The target, a type II toxin-antitoxin system HicB family antitoxin from Rhodospirillales, has the sequence: MMEYKGYKAQIDFDNDAGVFVGEVINTHDGITFTGRSVDELRESFRRAVDDYLDLSCDMGGDGEQPFSGRLSIRINPILHRAIADCAAREGKSLSAWIADCLGRAAGVAKVKAS

The starting design, an 88-residue minibinder, has the sequence: GDATIPGVDVDGVRVKRIHIDPFGYNEHHARVVAEFYGDPENDKSGYTAESVSIFDPDTNLVSFRLRLYAPNGERVPKAYTRTVRLPN

Predicted complex (target, then binder):
């Protein structure tokens, strides 16, 4: 997996265009690039990340850092209600409750939630 | 929701459609992709694109920059940069 400035990219082949296509996978924002060789892919990757940071700066931001802590998931509505009830019984926000559970499951020390 | 921009001219290169999906496949990240003409008289099917985008879910705005490459790998000189408001 290619990595640059902490951004990680997954590579696939676009048979219709006859090129490799890369996509950054560890941000919520979008960064894609192409190349016909490994060297072209690496150059395009660096260029795309730098373009993303430039665009973010133009919009008044600093760019989304890799592994931003932002997460979107889709779960069964019955499960959604159950975890909301659990969080309420513990006096926690749903987000804080989920973060605690995921931290325990991933073997990570308790993390402060905002 | 998603947005589509049809019939875009990027520095003289005609693009059939730009698709903007703020949540992408499996809702992991924003995605902006270009669809090129493949018909014989307008064939741009060998073109590729690099895209970068920022989605603000509070305002439903997507700011993006699209750079195109010809089939021989030559970069189209000017990028296409826009900010669009997505439908709910």
């Amino acid at each position: 997996m290619m990595e640059y400035k902490g951004y990680k990219a997954q590579i696939d082949f676009d048979n219709d265009a006859g090129v490799f296509v890369g996509e950054v996978i560890n941000t919520h924002d979008g960064i894609t690039f192409t190349g016909r060789s490994v060297d072209e892919l690496r150059e395009s990757f660096r260029r795309a990340v730098d373009d993303y940071l430039d665009l973010s700066c133009d919009m008044g931001g600093d760019g989304e850092q890799p592994f931003s802590g932002r997460l979107s998931i889709r779960i069964n509505p019955i499960l959604h209600r159950a975890i909301a009830d659990c969080a309420a019984r513990e006096g926690k926000s749903l987000s804080a409750w989920i973060a605690d559970c995921l931290g325990r499951a991933a073997g990570v020390a308790k993390v402060k939630a905002s | 929701g998603d947005a589509t921009i049809p019939g875009v001219d990027v520095d003289g290169v005609r693009v059939k459609r730009i698709h903007i999906d703020p949540f992408g496949y499996n809702e992991h990240h924003a995605r902006v992709v270009a669809e090129f003409y493949g018909d014989p008289e307008n064939d741009k099917s060998g073109y590729t694109a690099e895209s970068v985008s920022i989605f603000d879910p509070d305002t439903n705005l997507v700011s993006f920059r699209l750079r195109l490459y010809a089939p021989n790998g030559e970069r189209v000189p000017k990028a296409y940069t826009r900010t669009v408001r997505l439908p709910n």

The site combines an exposed strand of the target, G30 to T34, with a helix carrying R47, D51 and Y52, and is bordered by acidic residues. Binder S51 and S53 pair through their backbones with target T32 and G30. Binder E50, V52 and Y69 rest against target F33, Y52 and R47, respectively, while binder R67 forms a salt bridge with target D51 and binder H29 hydrogen-bonds to target E23.

Every structure and binding outcome here is computed, and none comes from measurement. Each mutant is made from the template, the best design so far, and compared with it. Residues belong to the binder unless assigned to the target.

## Mutant 1: positions 53, 55 and 67

Mutating S to N at position 53, F to L at position 55 and R to K at position 67 may render the binder less potent than the template, according to the prediction. S53 pairs with target G30 and R67 bridges to target D51, whereas F55 has no stable partner. The mutant cannot be placed reliably on the target, so the responsible change is unknown.

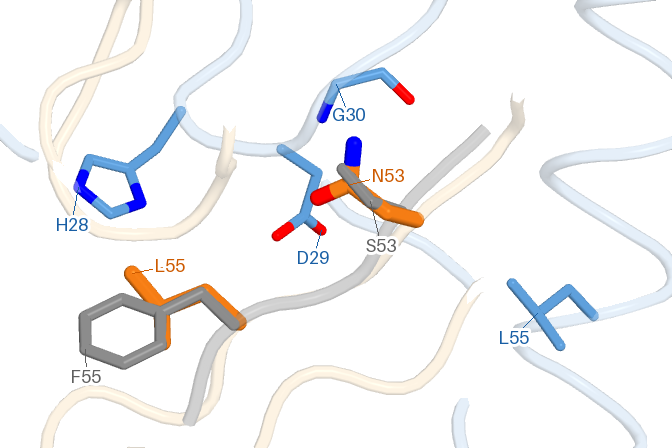
S to N at position 53 and F to L at position 55 are overlaid on the template pose, with old side chains gray, new ones orange and target H28, D29, G30 and L55 blue. Dashes in these pictures mark polar contacts in a single prediction; only those that persist from model to model count as bonds in the text.

## Mutant 2: position 30

Versus the template, the mutant with A to Y at position 30 is predicted to be the weaker binder. A30 lies in a strand and makes no persistent target contact. A bulky ring may not fit where a methyl group does, but the mutant's binding mode is too uncertain to confirm this.

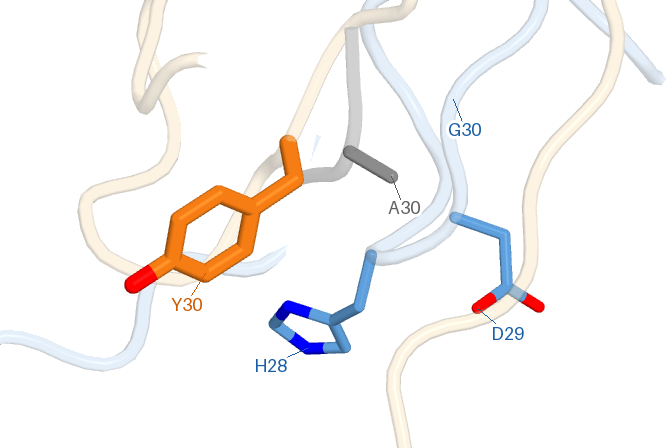
A to Y at position 30 is shown with target H28, D29 and G30.

## Mutant 3: position 65

The binder bearing R to L at position 65 is predicted to underperform the template by a wide margin. This strand arginine only grazes target D51 and L55, and the mutant has no dependable pose, so contacts do not explain the loss. Removing a positive charge near an acidic surface may contribute.

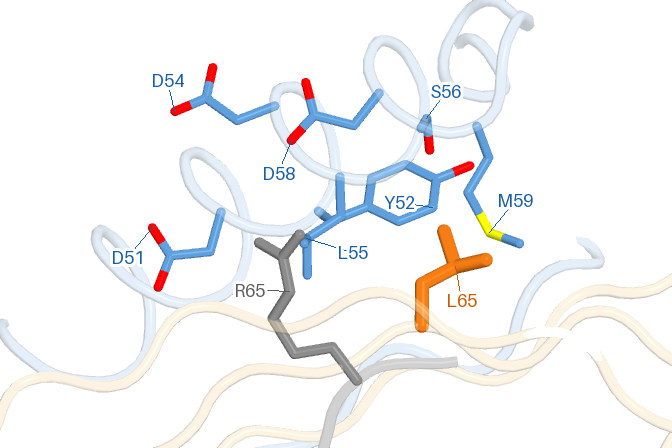
R to L at position 65 is shown with target D51, L55 and D58.

## Mutant 4: positions 49, 73 and 75

With A to S at position 49, G to E at position 73 and R to Y at position 75, predicted affinity sinks below that of the template. A49 brushes target T32 and T34, and loop residues G73 and R75 have no lasting contacts. The mutant's placement is uncertain, but its more negative charge plausibly suits this site poorly.

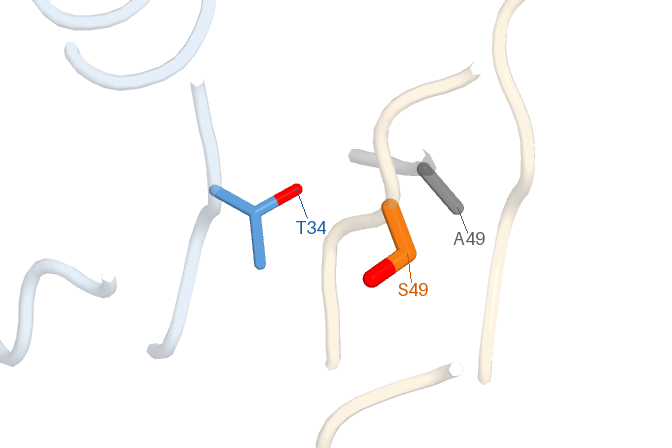
A to S at position 49 is shown with target T34.

## Mutant 5: positions 31, 64 and 72

Mutating R to V at position 31, F to I at position 64 and N to T at position 72 is expected to render the binder far less potent than the template. Only R31 reaches the target, lightly touching its E23, and no reliable complex emerges for the mutant. Lost charge attraction or altered packing within the binder could be responsible.

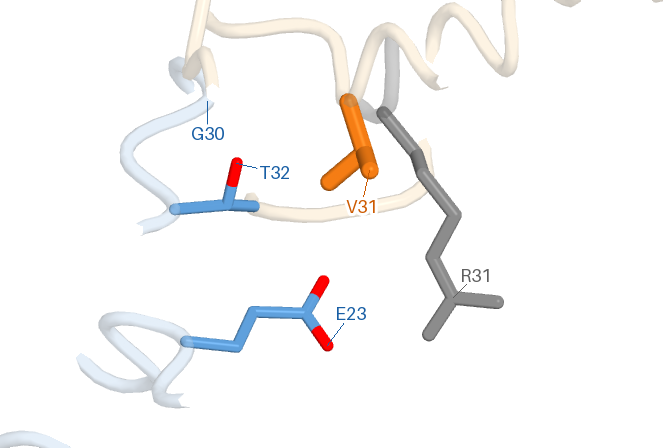
R to V at position 31 is overlaid on the template pose beside target E23, G30 and T32.

## Mutant 6: positions 21, 24 and 54

Versus the template, the mutant with D to R at position 21, G to R at position 24 and I to R at position 54 is predicted to be a far stronger binder. R21 forms salt bridges with target D14 and D16, where D21 had no partner. I54 only skimmed target D29, whereas R54 bridges to it and leans on target M59. R24, like the glycine, makes no regular contact.

The pose shifts, bringing H19 against target D16 and F23 against target E23 and I25. Charge complementarity is a likely explanation, although no single mutation can be credited. This mutant becomes the template.

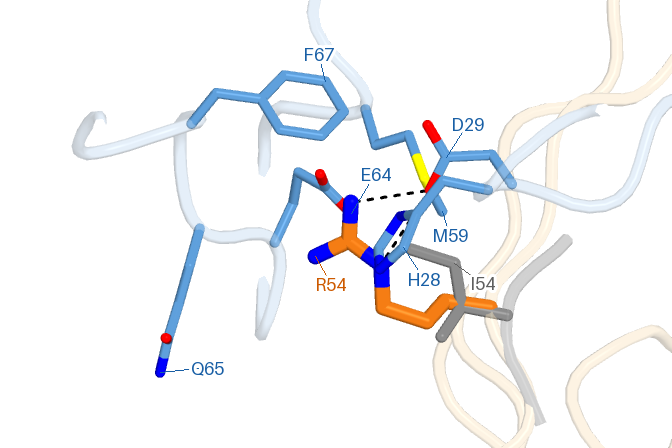
I to R at position 54 is shown with target D29 and M59, the old binder overlaid on the new pose.

## Mutant 7: position 31

The binder bearing R to N at position 31 is predicted to perform like the template. In the shifted pose, R31 bridges to target D12, D14 and E23. N31 instead hydrogen-bonds to target E23 and touches target T32, while R24 picks up target D12. That replacement bridge may cushion the loss. The template keeps R31.

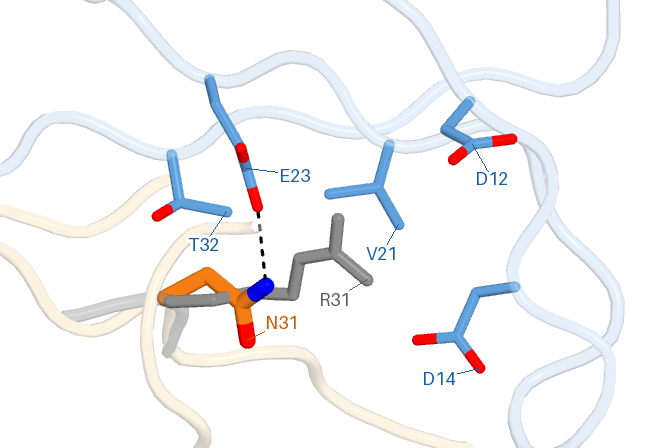
R to N at position 31 is shown with target D12, D14, E23 and T32.

## Mutant 8: positions 19, 48 and 54

With H to Y at position 19, T to S at position 48 and R to K at position 54, modelled affinity stays about level with the template. Each new side chain inherits a role: Y19 lies against target D16, S48 hydrogen-bonds to target R47, and K54 bridges to target D29. Packing on target E40 and the bridge from R31 to target D14 disappear at little apparent cost. The mutations are not retained.

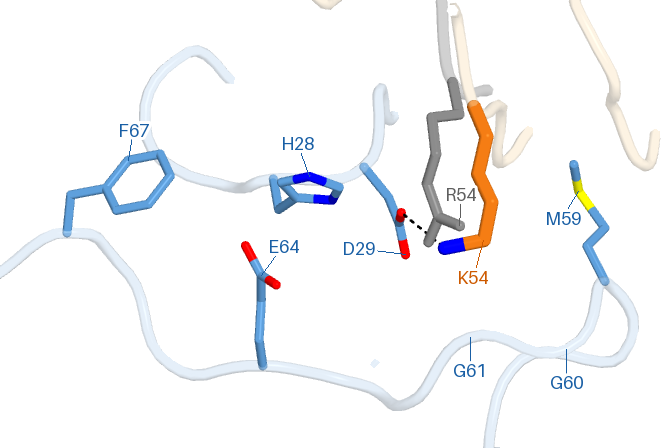
R to K at position 54 is shown with target H28, D29 and M59.

## Mutant 9: position 2

Mutating D to R at position 2 may render the binder more potent than the template, according to the prediction. The loop aspartate had no consistent contact, but the arginine forms a salt bridge with target D16. R21 releases that residue, and R54 trades its bridge to target D29 for a hydrogen bond to the backbone of target H28. Because bridges are lost as well as made, the benefit may partly reflect overall charge. R2 joins the template.

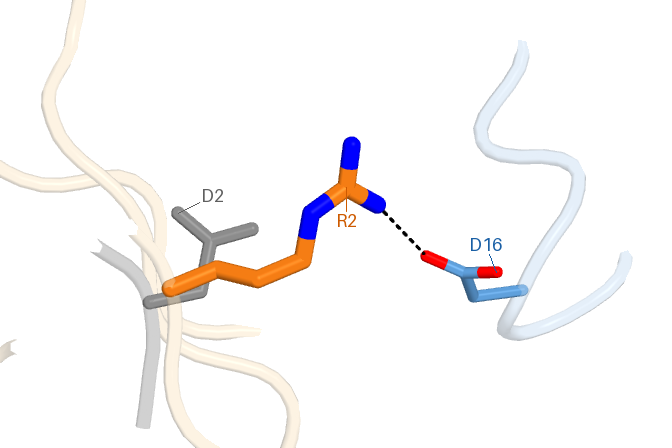
D to R at position 2 is shown with target D16.

## Mutant 10: positions 2, 29 and 51

Versus the template, the mutant with R to Y at position 2, H to W at position 29 and S to T at position 51 is predicted to be a much weaker binder. Y2 scarcely reaches target D16, although R21 resumes that bridge. W29 spreads across the target's I25 to G30 stretch but lacks the histidine's hydrogen bond to the backbone of target T27. T51 preserves pairing with target T32. The broader packing apparently fails to repay the lost polar interactions.

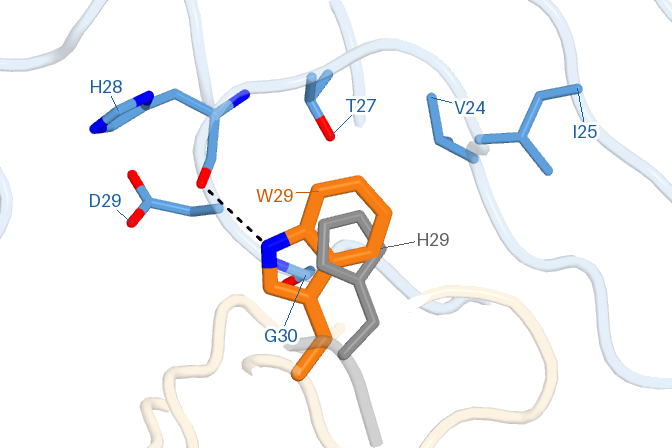
H to W at position 29 is shown with target I25, T27, H28, D29 and G30.

## Mutant 11: positions 23, 50 and 54

The binder bearing F to S at position 23, E to Y at position 50 and R to L at position 54 is predicted to outperform the template. E50 held a negative charge near target D51. Y50 hydrogen-bonds to that aspartate while still resting on target F33 and A48, which plausibly relieves repulsion.

S23 replaces the phenylalanine's packing with a hydrogen bond to target E23, and its loop neighbours R24 and Y25 now engage target D12. L54 still touches target H28 but loses the hydrogen bond to its backbone. The contributions cannot be separated, and all three mutations enter the template.

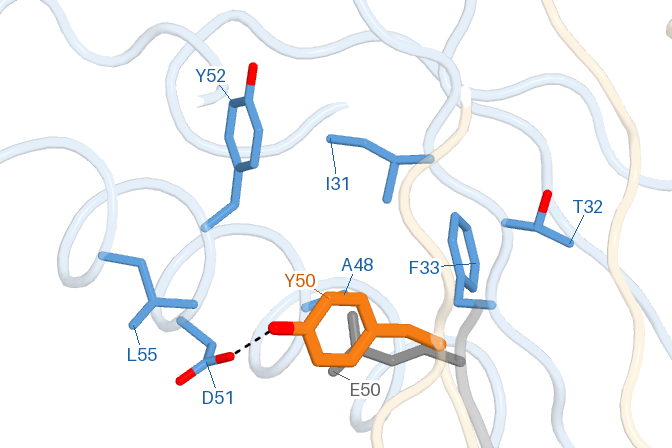
E to Y at position 50 is shown with target F33, A48 and D51.

## Mutant 12: positions 35, 58 and 65

With E to D at position 35, D to N at position 58 and R to W at position 65, predicted affinity falls below that of the template. W65 gains hydrophobic contacts with target L55, M59 and F67, D35 still touches target A17, and position 58 remains unengaged. However, H19 leaves target D16 and T48 loses its hydrogen bond to target R47. As in mutant 3, losing the arginine may matter despite its lack of a firm partner.

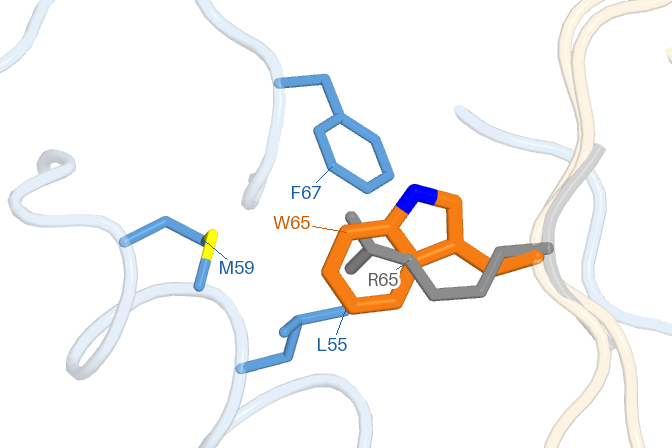
R to W at position 65 is shown with target L55, M59 and F67.

## Mutant 13: position 52

Mutating V to F at position 52 is expected to leave the binder about as potent as the template. The valine contacts target D29 and Y52, while the larger ring reaches target I31, D51, Y52 and L55. Elsewhere, V33 parts from target V21 and T48 no longer hydrogen-bonds to target R47, possibly cancelling the gain. V52 stays.

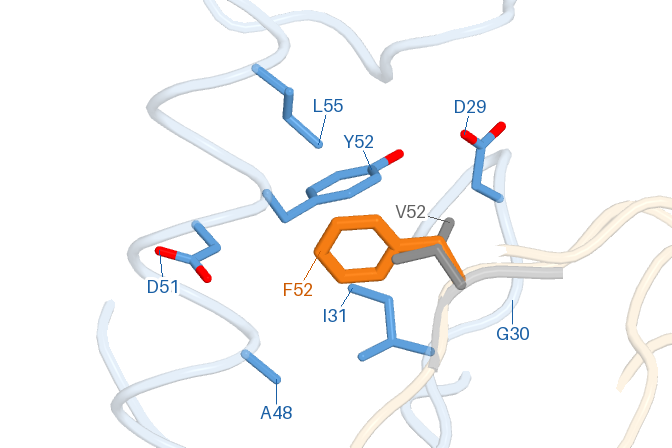
V to F at position 52 is shown with target I31, D51, Y52 and L55.

## Mutant 14: positions 21, 25 and 35

Versus the template, the mutant with R to M at position 21, Y to R at position 25 and E to S at position 35 is predicted to bind far more weakly. M21 forfeits the salt bridge to target D14, and S35 the contact with target A17. R25 keeps the tyrosine's packing and bridges to target D12, yet H19 and A30 lose their contacts with target D16 and T32, respectively. A new bridge nearby seems unable to replace the hold on the target's D14 to A17 segment.

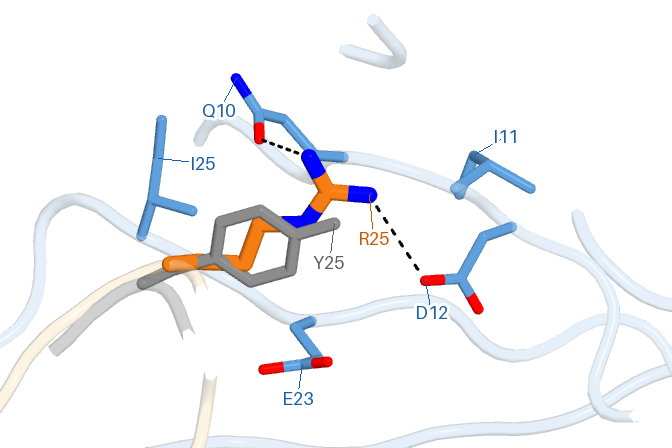
Y to R at position 25 is shown with target Q10, D12, E23 and I25.

## Mutant 15: positions 30, 31 and 35

The binder bearing A to E at position 30, R to E at position 31 and E to Q at position 35 is predicted to underperform the template severely. All three positions disengage and the pose moves. The losses include the backbone hydrogen bond from A30 to target T32 and the bridges from R31 to target D12, D14 and E23. Since neutral N31 is tolerated in mutant 7, repulsion from the added glutamates is a likelier cause than missing bridges alone.

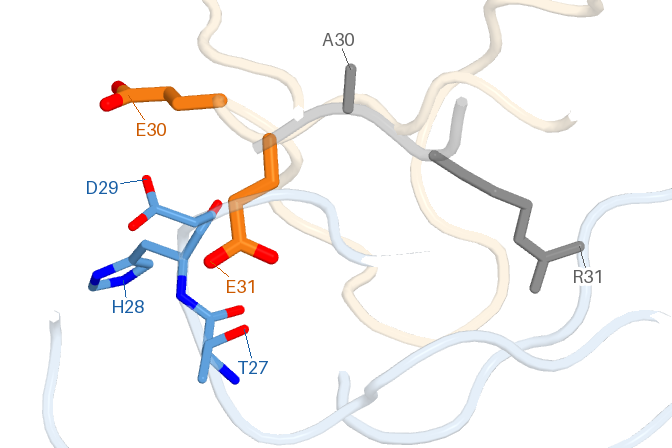
A to E at position 30 and R to E at position 31 are shown with target T27, H28 and D29, the old binder overlaid on the new pose.

## Mutant 16: positions 25, 50 and 52

With Y to F at position 25, Y to S at position 50 and V to I at position 52, computed affinity stays roughly level with the template. The tyrosines' hydrogen bonds to target D12 and D51 vanish. F25 retains the ring packing, S50 touches only target F33, I52 adds target F67, and A49 regains a backbone hydrogen bond to target T34. Avoiding negative charge at position 50 may therefore matter more than having tyrosine, though compensation is possible. The template is unchanged.

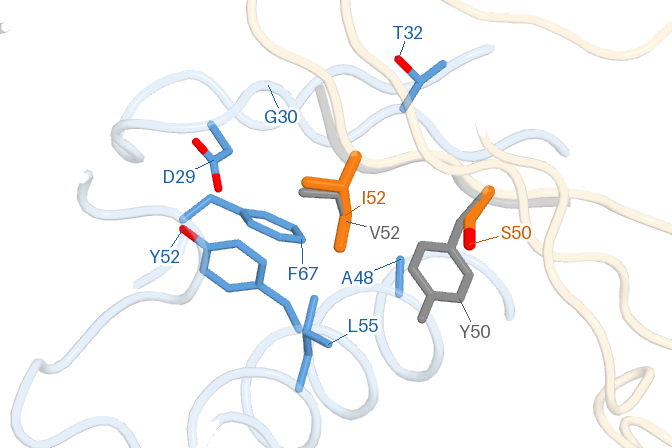
Y to S at position 50 and V to I at position 52 are shown with target D29, A48, Y52 and F67.

## Mutant 17: positions 24, 35 and 69

Mutating R to K at position 24, E to R at position 35 and Y to Q at position 69 is predicted to render the binder less potent than the template. The new residues keep their respective contacts with target D12, A17 and R47, and R35 adds a hydrogen bond to the backbone of target D16. As in mutant 12, H19 loses target D16 and T48 loses target R47, which may explain the decline. Extra positive charge is evidently no guarantee of improvement.

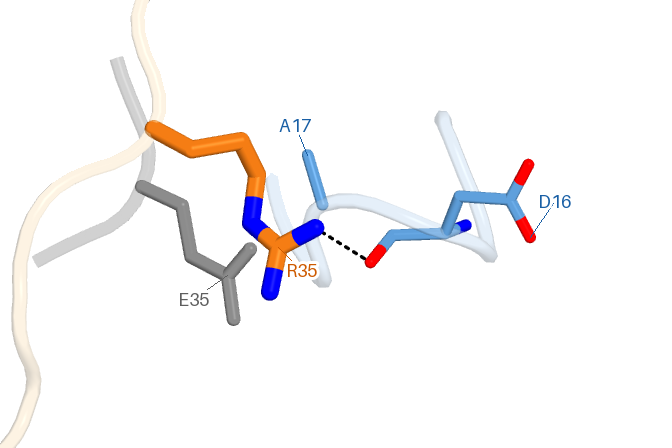
E to R at position 35 is shown with target D16 and A17.

## Mutant 18: position 46

Versus the template, the mutant with G to D at position 46 is predicted to be about an equally good binder. The loop glycine hardly meets target R36, whereas the aspartate forms a salt bridge with it. Other packing appears on target F67 and V108, but T48 loses its hydrogen bond to target R47, perhaps offsetting these gains. G46 is kept.

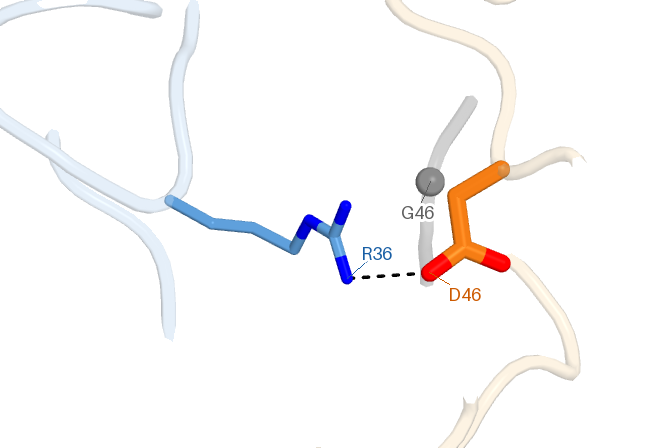
G to D at position 46 is shown with target R36.

## Mutant 19: positions 32, 46 and 67

With V to F at position 32, G to Y at position 46 and R to K at position 67, predicted affinity drops below that of the template. F32 and Y46 add packing on target T32 and R36, and K67 bridges to target D51 where R67 rested on target L55. Meanwhile, R2 and H19 lose target D16, and R31 loses its bridge to target D12. These losses on the acidic patch may outweigh the additions.

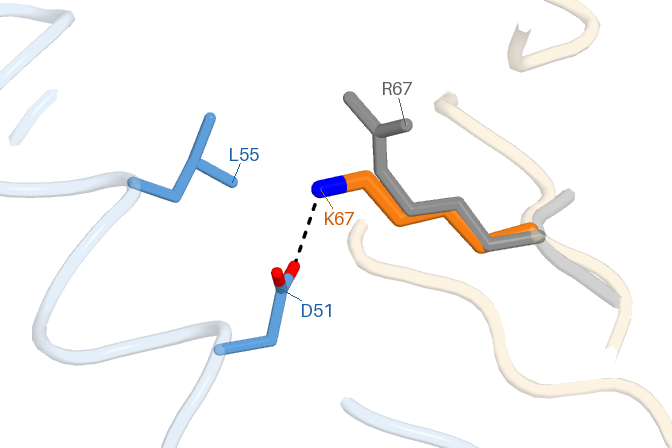
R to K at position 67 is shown with target D51 and L55.

## The resulting design

The best design overall is mutant 11, which is predicted to bind far better than the start. It differs by R2, R21, S23, R24, Y50 and L54, and its sequence is: GRATIPGVDVDGVRVKRIHIRPSRYNEHHARVVAEFYGDPENDKSGYTAYSVSLFDPDTNLVSFRLRLYAPNGERVPKAYTRTVRLPN

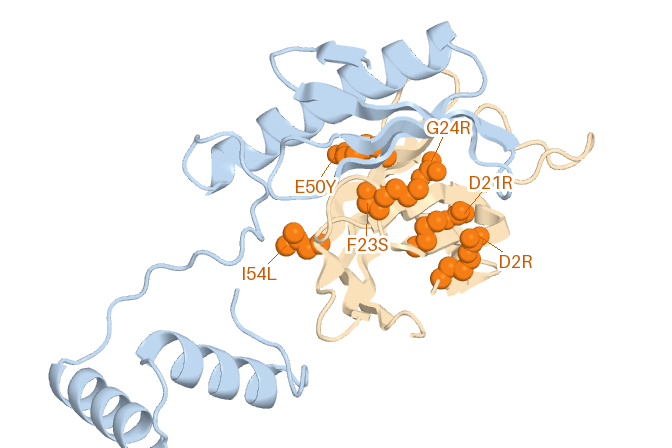
The final complex is shown with the target pale blue, the binder pale orange and side chains that differ from the start as orange spheres.

The predictions favor a binder that pairs with the target's exposed strand and complements its acidic patch. A49, S51 and S53 supply backbone pairing with target T34, T32 and G30, while arginines at positions 2, 21, 24 and 31 meet target D12, D14, D16 and E23. Only R2 shows a benefit in isolation, and position 31 tolerates asparagine in an earlier template. Around this core, the favored design has a small polar residue at 23, an aromatic ring at 25, histidine at 29, an uncharged residue at 50 and hydrophobic residues at 52 and 54, although 54 also accommodates basic side chains.

The predictions argue against acidic residues facing the target's carboxylates, tyrosine at position 30 and hydrophobic replacements for R65. They also suggest caution at E35: every mutant altering it fares worse and loses the contact between H19 and target D16, although each carries other mutations. Overall, they favor preserving the contacts around target D12 to A17 over enlarging side chains simply to cover more surface.